Mutating a minibinder against a TACK group (2Fe-2S)-binding protein

The target is a (2Fe-2S)-binding protein from the TACK group.

Target sequence: MRISFKLNGRDVTCEARDNISLLDLLRRELGVKSVKKGCDQGECGACTVLLDGSPVNSCLILAPKLEGREVTTVEGLQKDPIMRRLVDSFIEDGAIQCGFCTPGMLLSAYALLRDNQRPTIDEVKRAIVGNLCRCTGYVNIVKAILDASERIRDG

Starting binder: SARRLMRRILRLARRMAERGEFSDEEIDELEALTDALIRAVKDDSMLQHWANHLRRTADQLRNGQISPSEALRKMMLTIFMMRIELGGYQ

Here is the predicted structure of the unmutated complex.
Amino acid sequence: MRISFKLNGRDVTCEARDNISLLDLLRRELGVKSVKKGCDQGECGACTVLLDGSPVNSCLILAPKLEGREVTTVEGLQKDPIMRRLVDSFIEDGAIQCGFCTPGMLLSAYALLRDNQRPTIDEVKRAIVGNLCRCTGYVNIVKAILDASERIRDG
Amino acid sequence: SARRLMRRILRLARRMAERGEFSDEEIDELEALTDALIRAVKDDSMLQHWANHLRRTADQLRNGQISPSEALRKMMLTIFMMRIELGGYQ
């Protein structure tokens, strides 16, 4: 079937089977490799993308559900000041281990900080509850997100 | 080229991380590569921003503030962002 949607601000039309997941469409058909295949069951969050600005598990979204919607990956936020400050903080605070969970974490944190520039620790933890990181303790990730929020403030 | 310098930086950082140590010659080379990268991207403010992160990571490694494994992880995320900015991350 033919599906038209917006990917990182660009209009995309592609032929896809009606049972392909958004994750497989992005990785296999469209070459977007920052989105990681993890559990395929919505449990780990490695496949997190933004769908119309909201974090979703791309492994759980069937491609026909994309019609007329917008998908955002880390590639689409390369010039975004919030994403830049998040990455700065992840690097500075060492919130990285194997890197597998990092793109999904960044997108969940991005969605939080876009809507709430002064989150509490509990709000940060809630925003990333769907993103498992087996390689790090969450302490460094939570710290990095909070530190990024401090950099966003206007003074 | 900036892409070639990024590959050389990661190759060197990976060797250091696999061994858990580095020589004076190796850290000197890493610093020289990050300095060369800063010069190679001087006309792009975002690439310059990321290249400066690589240099600061090399400084932390020389000063014993981080391990070679930590340096590799920081440099991998930094170069991931640089490759996206160059439009070649696939």
């Amino acid at each position: 079937m033919r599906i038209s949607f917006k990917l990182n601000g660009r209009d995309v039309t592609c032929e896809a089977r009606d049972n392909i997941s958004l994750l497989d469409l992005l990785r296999r058909e469209l070459g977007v490799k920052s989105v990681k295949k993890g559990c395929d069951q919505g449990e780990c969050g490695a496949c997190t993308v933004l769908l119309d600005g909201s974090p979703v598990n791309s492994c759980l979204i069937l491609a026909p559900k994309l019609e007329g919607r917008e998908v955002t990956t880390v590639e689409g936020l390369q010039k975004d000041p919030i994403m830049r400050r998040l990455v700065d903080s992840f690097i500075e605070d060492g919130a990285i281990q194997c890197g597998f969970c990092t793109p999904g974490m960044l997108l969940s944190a991005y969605a939080l900080l876009r809507d709430n520039q002064r989150p509490t620790i509990d709000e940060v933890k809630r925003a990333i509850v769907g993103n498992l990181c087996r390689c790090t303790g969450y302490v460094n990730i939570v710290k990095a997100i909070l530190d990024a929020s401090e950099r966003i403030r206007d003074g | 080229s900036a892409r070639r310098l990024m590959r050389r930086i990661l190759r060197l950082a990976r060797r250091m991380a696999e061994r858990g140590e580095f020589s004076d010659e190796e850290i000197d080379e890493l610093e020289a590569l990050t300095d060369a990268l800063i010069r190679a991207v001087k006309d792009d403010s975002m690439l310059q921003h990321w290249a400066n992160h690589l240099r600061r990571t090399a400084d932390q490694l020389r000063n014993g503030q981080i391990s070679p494994s930590e340096a590799l992880r920081k440099m991998m995320l930094t170069i991931f962002m640089m490759r996206i900015e160059l439009g070649g991350y696939q």

All structures and binding effects described here are computed predictions, and none has been measured.

Trial 1. The starting binder is the first incumbent, and it receives K74->V, F80->T and I84->H, all in helix 4. K74 lies against the target's I91 and hydrogen bonds to its backbone, F80 rests on target S34 and V74, and I84 meets target E75 and Q78. The combination is predicted to be strongly deleterious. The variant cannot be placed reliably, so there are no new contacts to read. Valine has no side-chain hydrogen bond donor, and threonine and histidine are more polar than the residues they replace, so any of them could contribute.

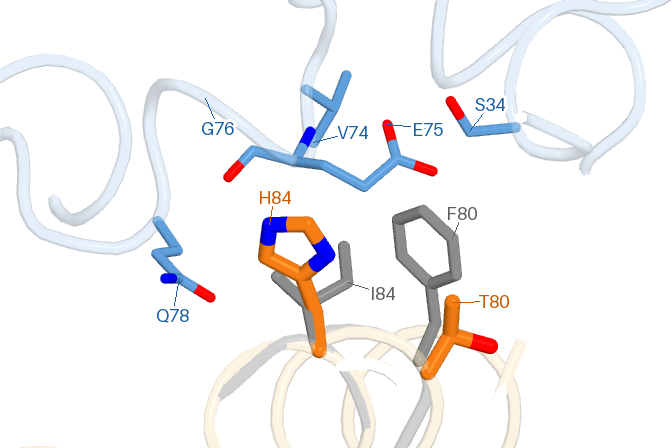
I84->H and F80->T laid onto the earlier pose near target S34, V74, E75 and Q78, with old side chains gray, new ones orange and target residues blue. Only one of the repeated predictions is pictured each time, with dashes for its possible hydrogen bonds; a bond that most other predictions lack is treated as absent in the text.

Trial 2. Next come K74->F, E85->F and Y89->W. K74 has its hold on target I91, while E85 only grazes target Q78 and K79, and Y89, in the terminal loop, brushes target E75. These mutations are predicted to be severely deleterious, and the model gives no dependable binding arrangement. Losing K74 is the common thread with trial 1, but crowding by the larger rings is also plausible.

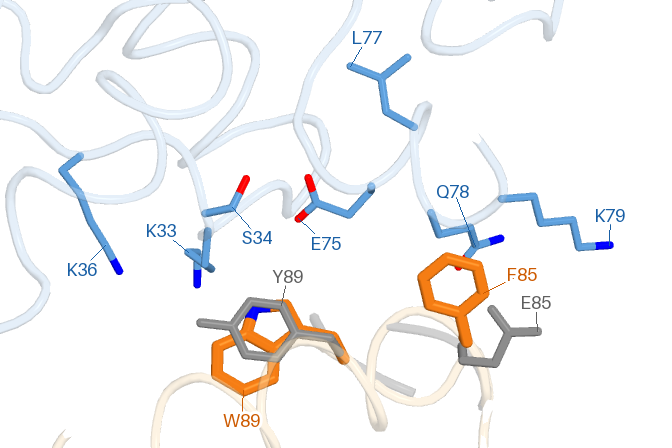
Y89->W and E85->F laid onto the earlier pose, with target residues including E75, Q78 and K79.

Trial 3. The mutations are R73->K, F80->M and Q90->N. R73, in helix 4, runs along the target's loop residues I96 and Q97 and hydrogen bonds to the I96 backbone. F80 covers target S34 and V74, and the terminal Q90 has no lasting contact. The net effect is predicted to be neutral, so the incumbent stays. K73 keeps the packing without the hydrogen bond, M80 just reaches target V74, and N90 skims target R10. Long, flexible side chains seem able to stand in at 73 and 80.

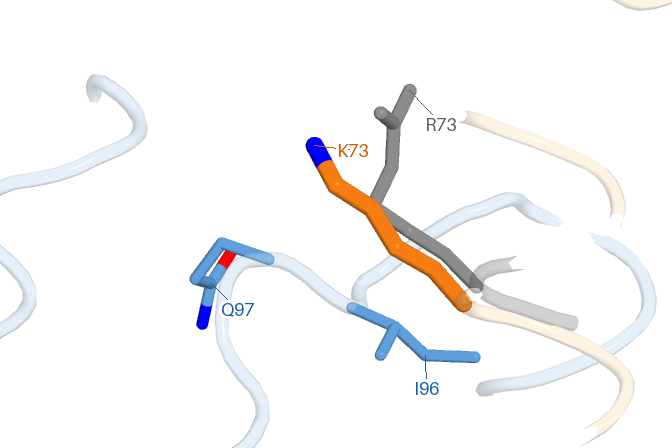
R73->K beside target I96 and Q97.

Trial 4. F80->V is tested alone, replacing the ring that sits on target S34 and V74. This single mutation is predicted to be highly deleterious, leaving no trustworthy model of the complex. Since methionine is tolerated in trial 3, aromaticity is probably not the requirement. Valine is short and beta-branched, so it likely lacks the reach and suits a helix less well. Threonine has the same shape, which may help explain trial 1.

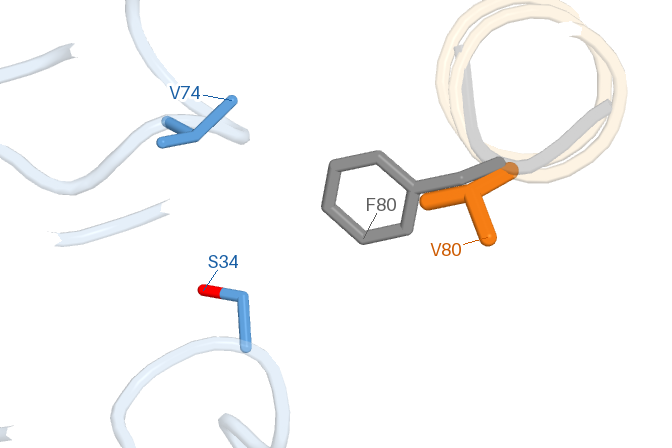
F80->V laid onto the earlier pose next to target S34 and V74.

Trial 5. W50->Y changes a helix 3 residue that spreads across R84, V87 and I91 on a target helix. It is predicted to be deleterious. Y50 makes only glancing contact with target V87 and D88. Binder M81 gains contact with target V74, but H49 leaves target R84, L77 leaves target V87, and K74 loses its hydrogen bond to target I91. The broad indole apparently both covers this largely nonpolar patch and keeps its neighbors seated.

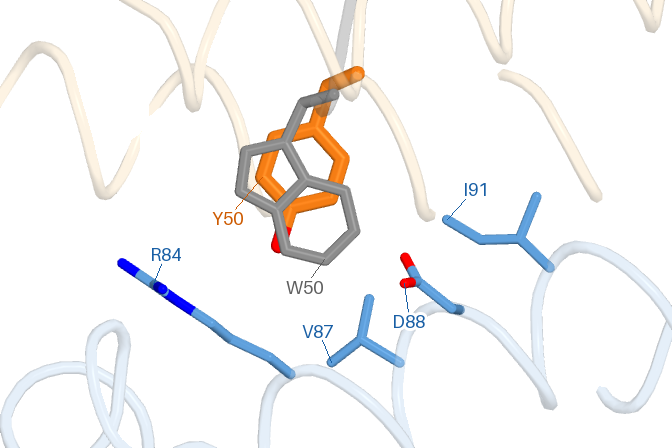
W50->Y with target R84, V87, D88 and I91.

Trial 6. Q90->N now appears by itself, at the binder's last residue, which has no consistent partner on the target. On its own it is predicted to be neutral and is not kept. N90 again brushes target R10, and binder F80 slips off target V74. A conservative swap at a loose chain end probably has little to offer.

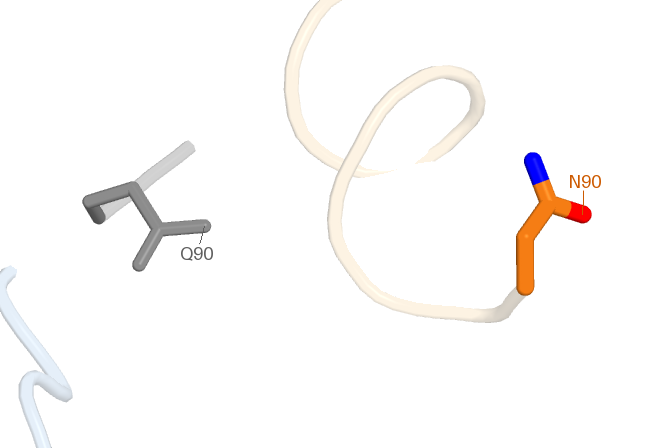
Q90->N with the old binder laid onto the new pose and no target residue near enough to draw.

Trial 7. This trial combines F22->H, T78->I and Y89->P. F22 sits in a loop without regular target contact, T78 in helix 4 lightly touches target I91, and Y89 grazes target E75. Taken together, they are predicted to be neutral, and the incumbent stands. I78 settles against target I91, a reasonable hydrophobic pairing, while neither H22 nor P89 engages the target. The Y89 ring looks dispensable.

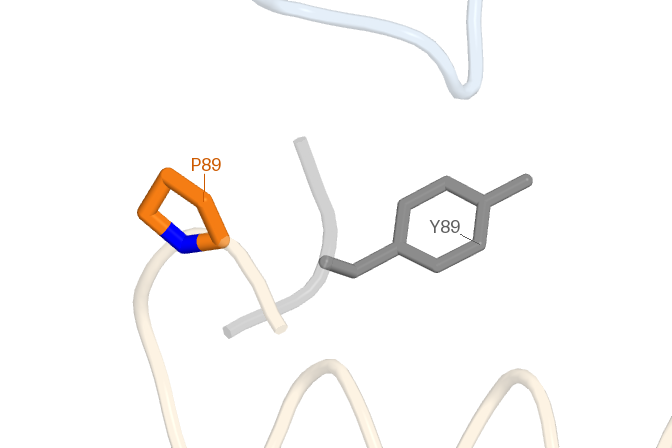
Y89->P with the old binder laid onto the new pose and no target residue within drawing range.

Trial 8. The set is R73->Q, T78->G and Q90->L. R73 contacts target I96 and Q97, T78 is at the edge of target I91, and Q90 is essentially free. The set is predicted to be deleterious by a wide margin, with no reliable docked structure. Glycine may destabilize helix 4, and glutamine lacks the length and charge that arginine and lysine share. The trial cannot separate these possibilities.

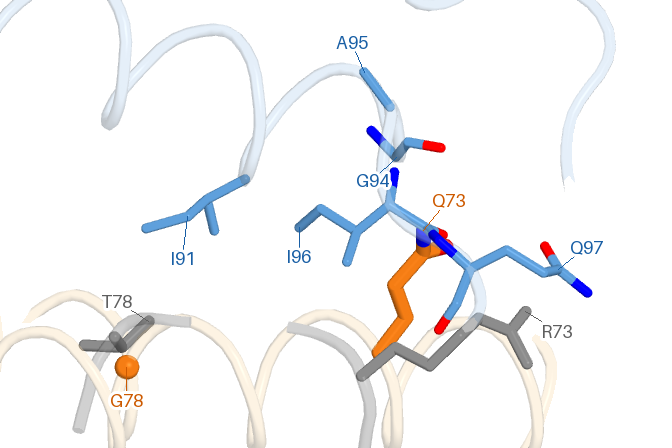
R73->Q and T78->G laid onto the earlier pose near target I91, G94, I96 and Q97.

Trial 9. M46->D alters a helix 3 residue that leans on the target's R84. The mutation is predicted to be beneficial, and the variant becomes the incumbent. D46 still lies against R84 and now forms salt bridges with both it and target K79. The likely reason is charge complementarity, since a carboxylate can pair with these basic side chains where methionine offers only nonpolar contact.

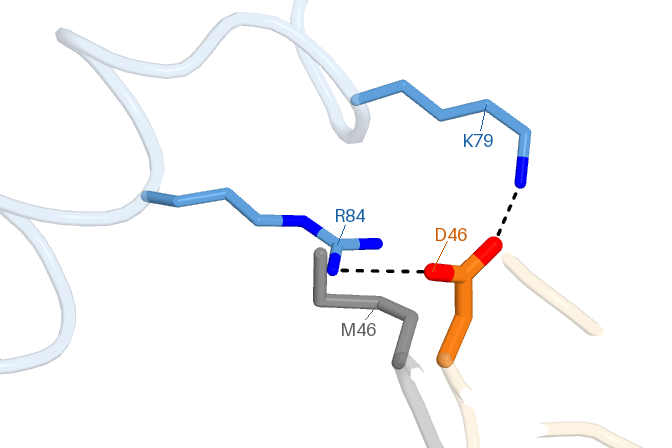
M46->D with target K79 and R84.

Trial 10. E85->R reverses a charge in helix 4. In the current incumbent, E85 forms salt bridges with target K79 and R84 and has a backbone hydrogen bond with target Q78. The reversal is predicted to be neutral and is not carried forward. R85 gives up those interactions and puts a positive charge near K79, so the contacts do not explain the lack of a penalty. Exposed salt bridges may simply be worth little at this position.

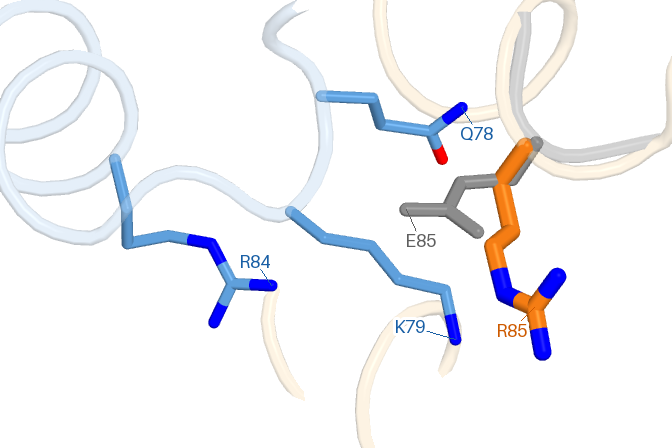
E85->R with target Q78, K79 and R84.

Trial 11. The mutations are D35->E in helix 2, R55->K in helix 3 and E70->M in helix 4. None of the original residues has a persistent target contact. As a group they are predicted to be beneficial, and all three enter the incumbent. M70 now rests on the target's loop residue G94, while E35 and K55 remain unengaged. Methionine could cover the backbone that a glycine leaves exposed, but no variant isolates it, and effects on the binder's own fold may matter too.

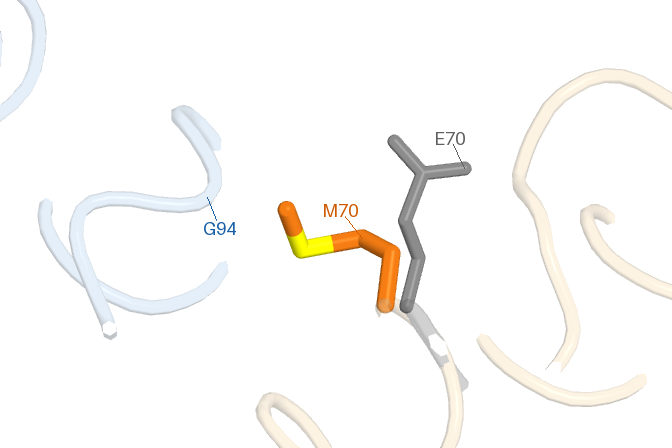
E70->M beside target G94.

Trial 12. D46->N is paired with G88->D. D46 has its salt bridges to target K79 and R84, and G88, in the terminal loop, only skims target R10. The pair is predicted to be neutral, leaving the incumbent in place. N46 hydrogen bonds to target R84, and D88 of the binder finds no partner. Binder H49 and W50 gain contact with target R84 and binder I84 with target V74, while F80 loses target V74 and E85 its bridge to target R84. A polar partner for R84 may therefore be enough at position 46, even without a charge.

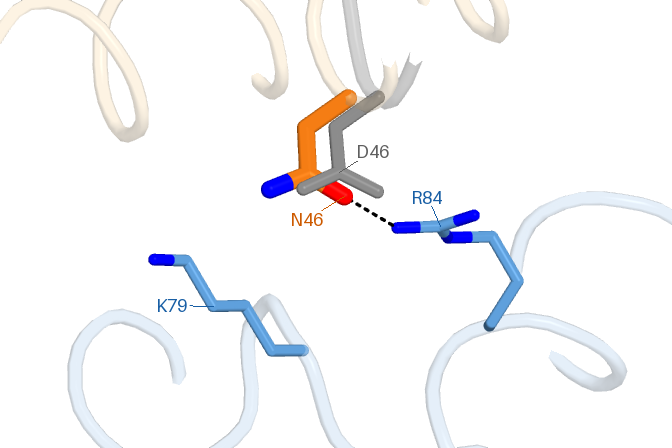
D46->N with target K79 and R84.

Trial 13. T34->I comes together with E85->R. T34, in helix 2, does not engage the target, and E85 still interacts with target Q78, K79 and R84. This combination is predicted to be beneficial, and both mutations are kept. I34 makes no regular target contact, and R85 again sits near the like-charged K79. Binder W50 gains contact with target R84 and binder I84 with target V74, while D46 loses its packing against R84 but keeps the salt bridges. The mutated residues' own contacts do not explain the gain. E85->R alone is neutral on the earlier incumbent, so an indirect effect of I34 or of the combination is possible.

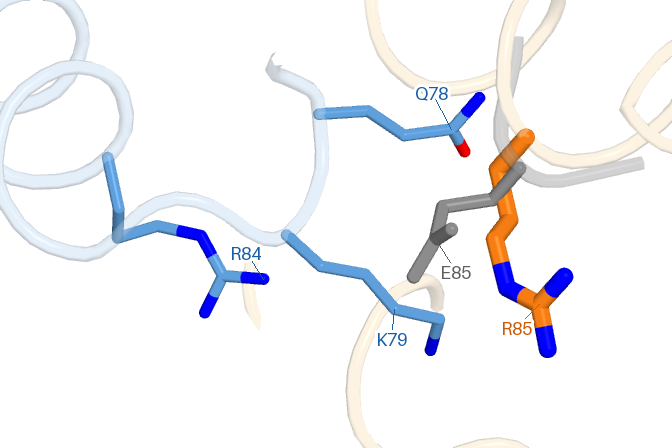
E85->R with target Q78, K79 and R84.

Trial 14. W50->F and I84->W are made together. W50 covers target R84, V87 and I91, and binder I84 fits against target V74, E75 and Q78. The two are predicted to be strongly deleterious, and the binder's placement becomes uncertain. Phenylalanine shrinks the ring at 50, as tyrosine does in trial 5, and tryptophan may be too bulky at 84. Either or both could be responsible.

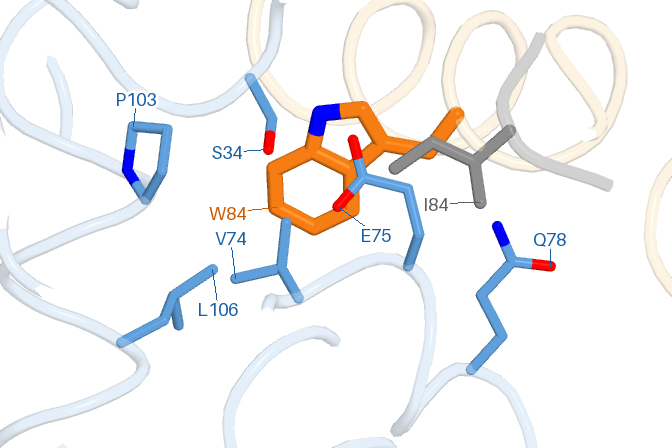
I84->W with target residues including V74, E75, Q78 and P103.

Trial 15. E29->R joins T78->I. E29, in helix 2, has no stable target contact, and T78 is just within reach of target I91. Their joint effect is predicted to be neutral, so neither is retained. R29 stays unengaged, I78 nestles against target I91, and D46 loses its salt bridge to target K79. As in trial 7, extra contact at 78 comes with no net gain.

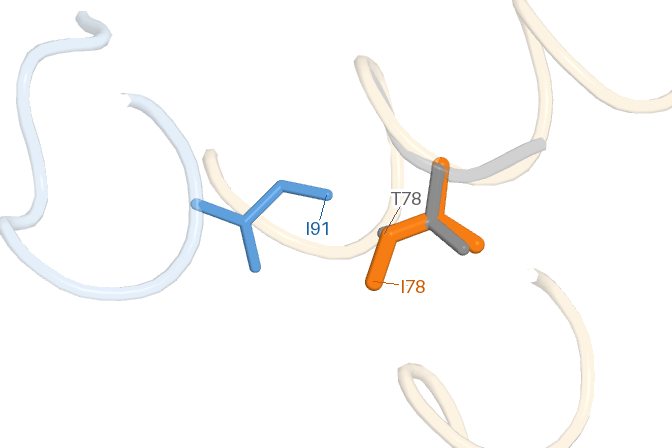
T78->I beside target I91.

The best design is the incumbent from trial 13, carrying T34->I, D35->E, M46->D, R55->K, E70->M and E85->R. It is predicted to bind far better than the start, with a confidently modelled interface.

Final binder: SARRLMRRILRLARRMAERGEFSDEEIDELEALIEALIRAVKDDSDLQHWANHLKRTADQLRNGQISPSMALRKMMLTIFMMRIRLGGYQ

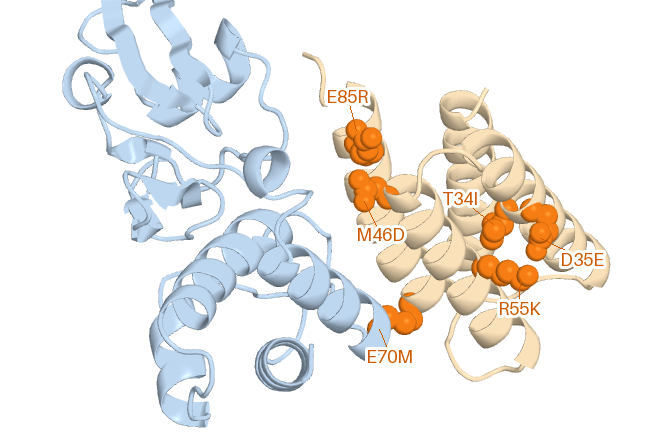
The final complex, with the target pale blue, the binder pale orange and side chains that differ from the start as orange spheres.

The predictions favor a binder whose helices 3 and 4 cover the target's nonpolar V74, V87, I91 and I96. That means tryptophan at 50, a long hydrophobic side chain at 80 (phenylalanine, with methionine tolerated), and I84, along with L77 and M81, which are never varied. K74 hydrogen bonds to the backbone of target I91, and arginine or lysine at 73 lies along target I96.

Around that core, the predictions favor aspartate at 46 facing target K79 and R84, with asparagine apparently acceptable. The unvaried H49 and H53 hydrogen bond to target D88, and M70 on target G94 is a plausible but unisolated gain. Position 85 accepts either charge, and the tail looks fairly permissive.

The clearest things to avoid are a short, branched residue at 80 and a smaller ring at 50. Replacing K74 or binder I84, or introducing Q73 or G78, also looks risky, though those mutations are predicted to be deleterious only as parts of combinations.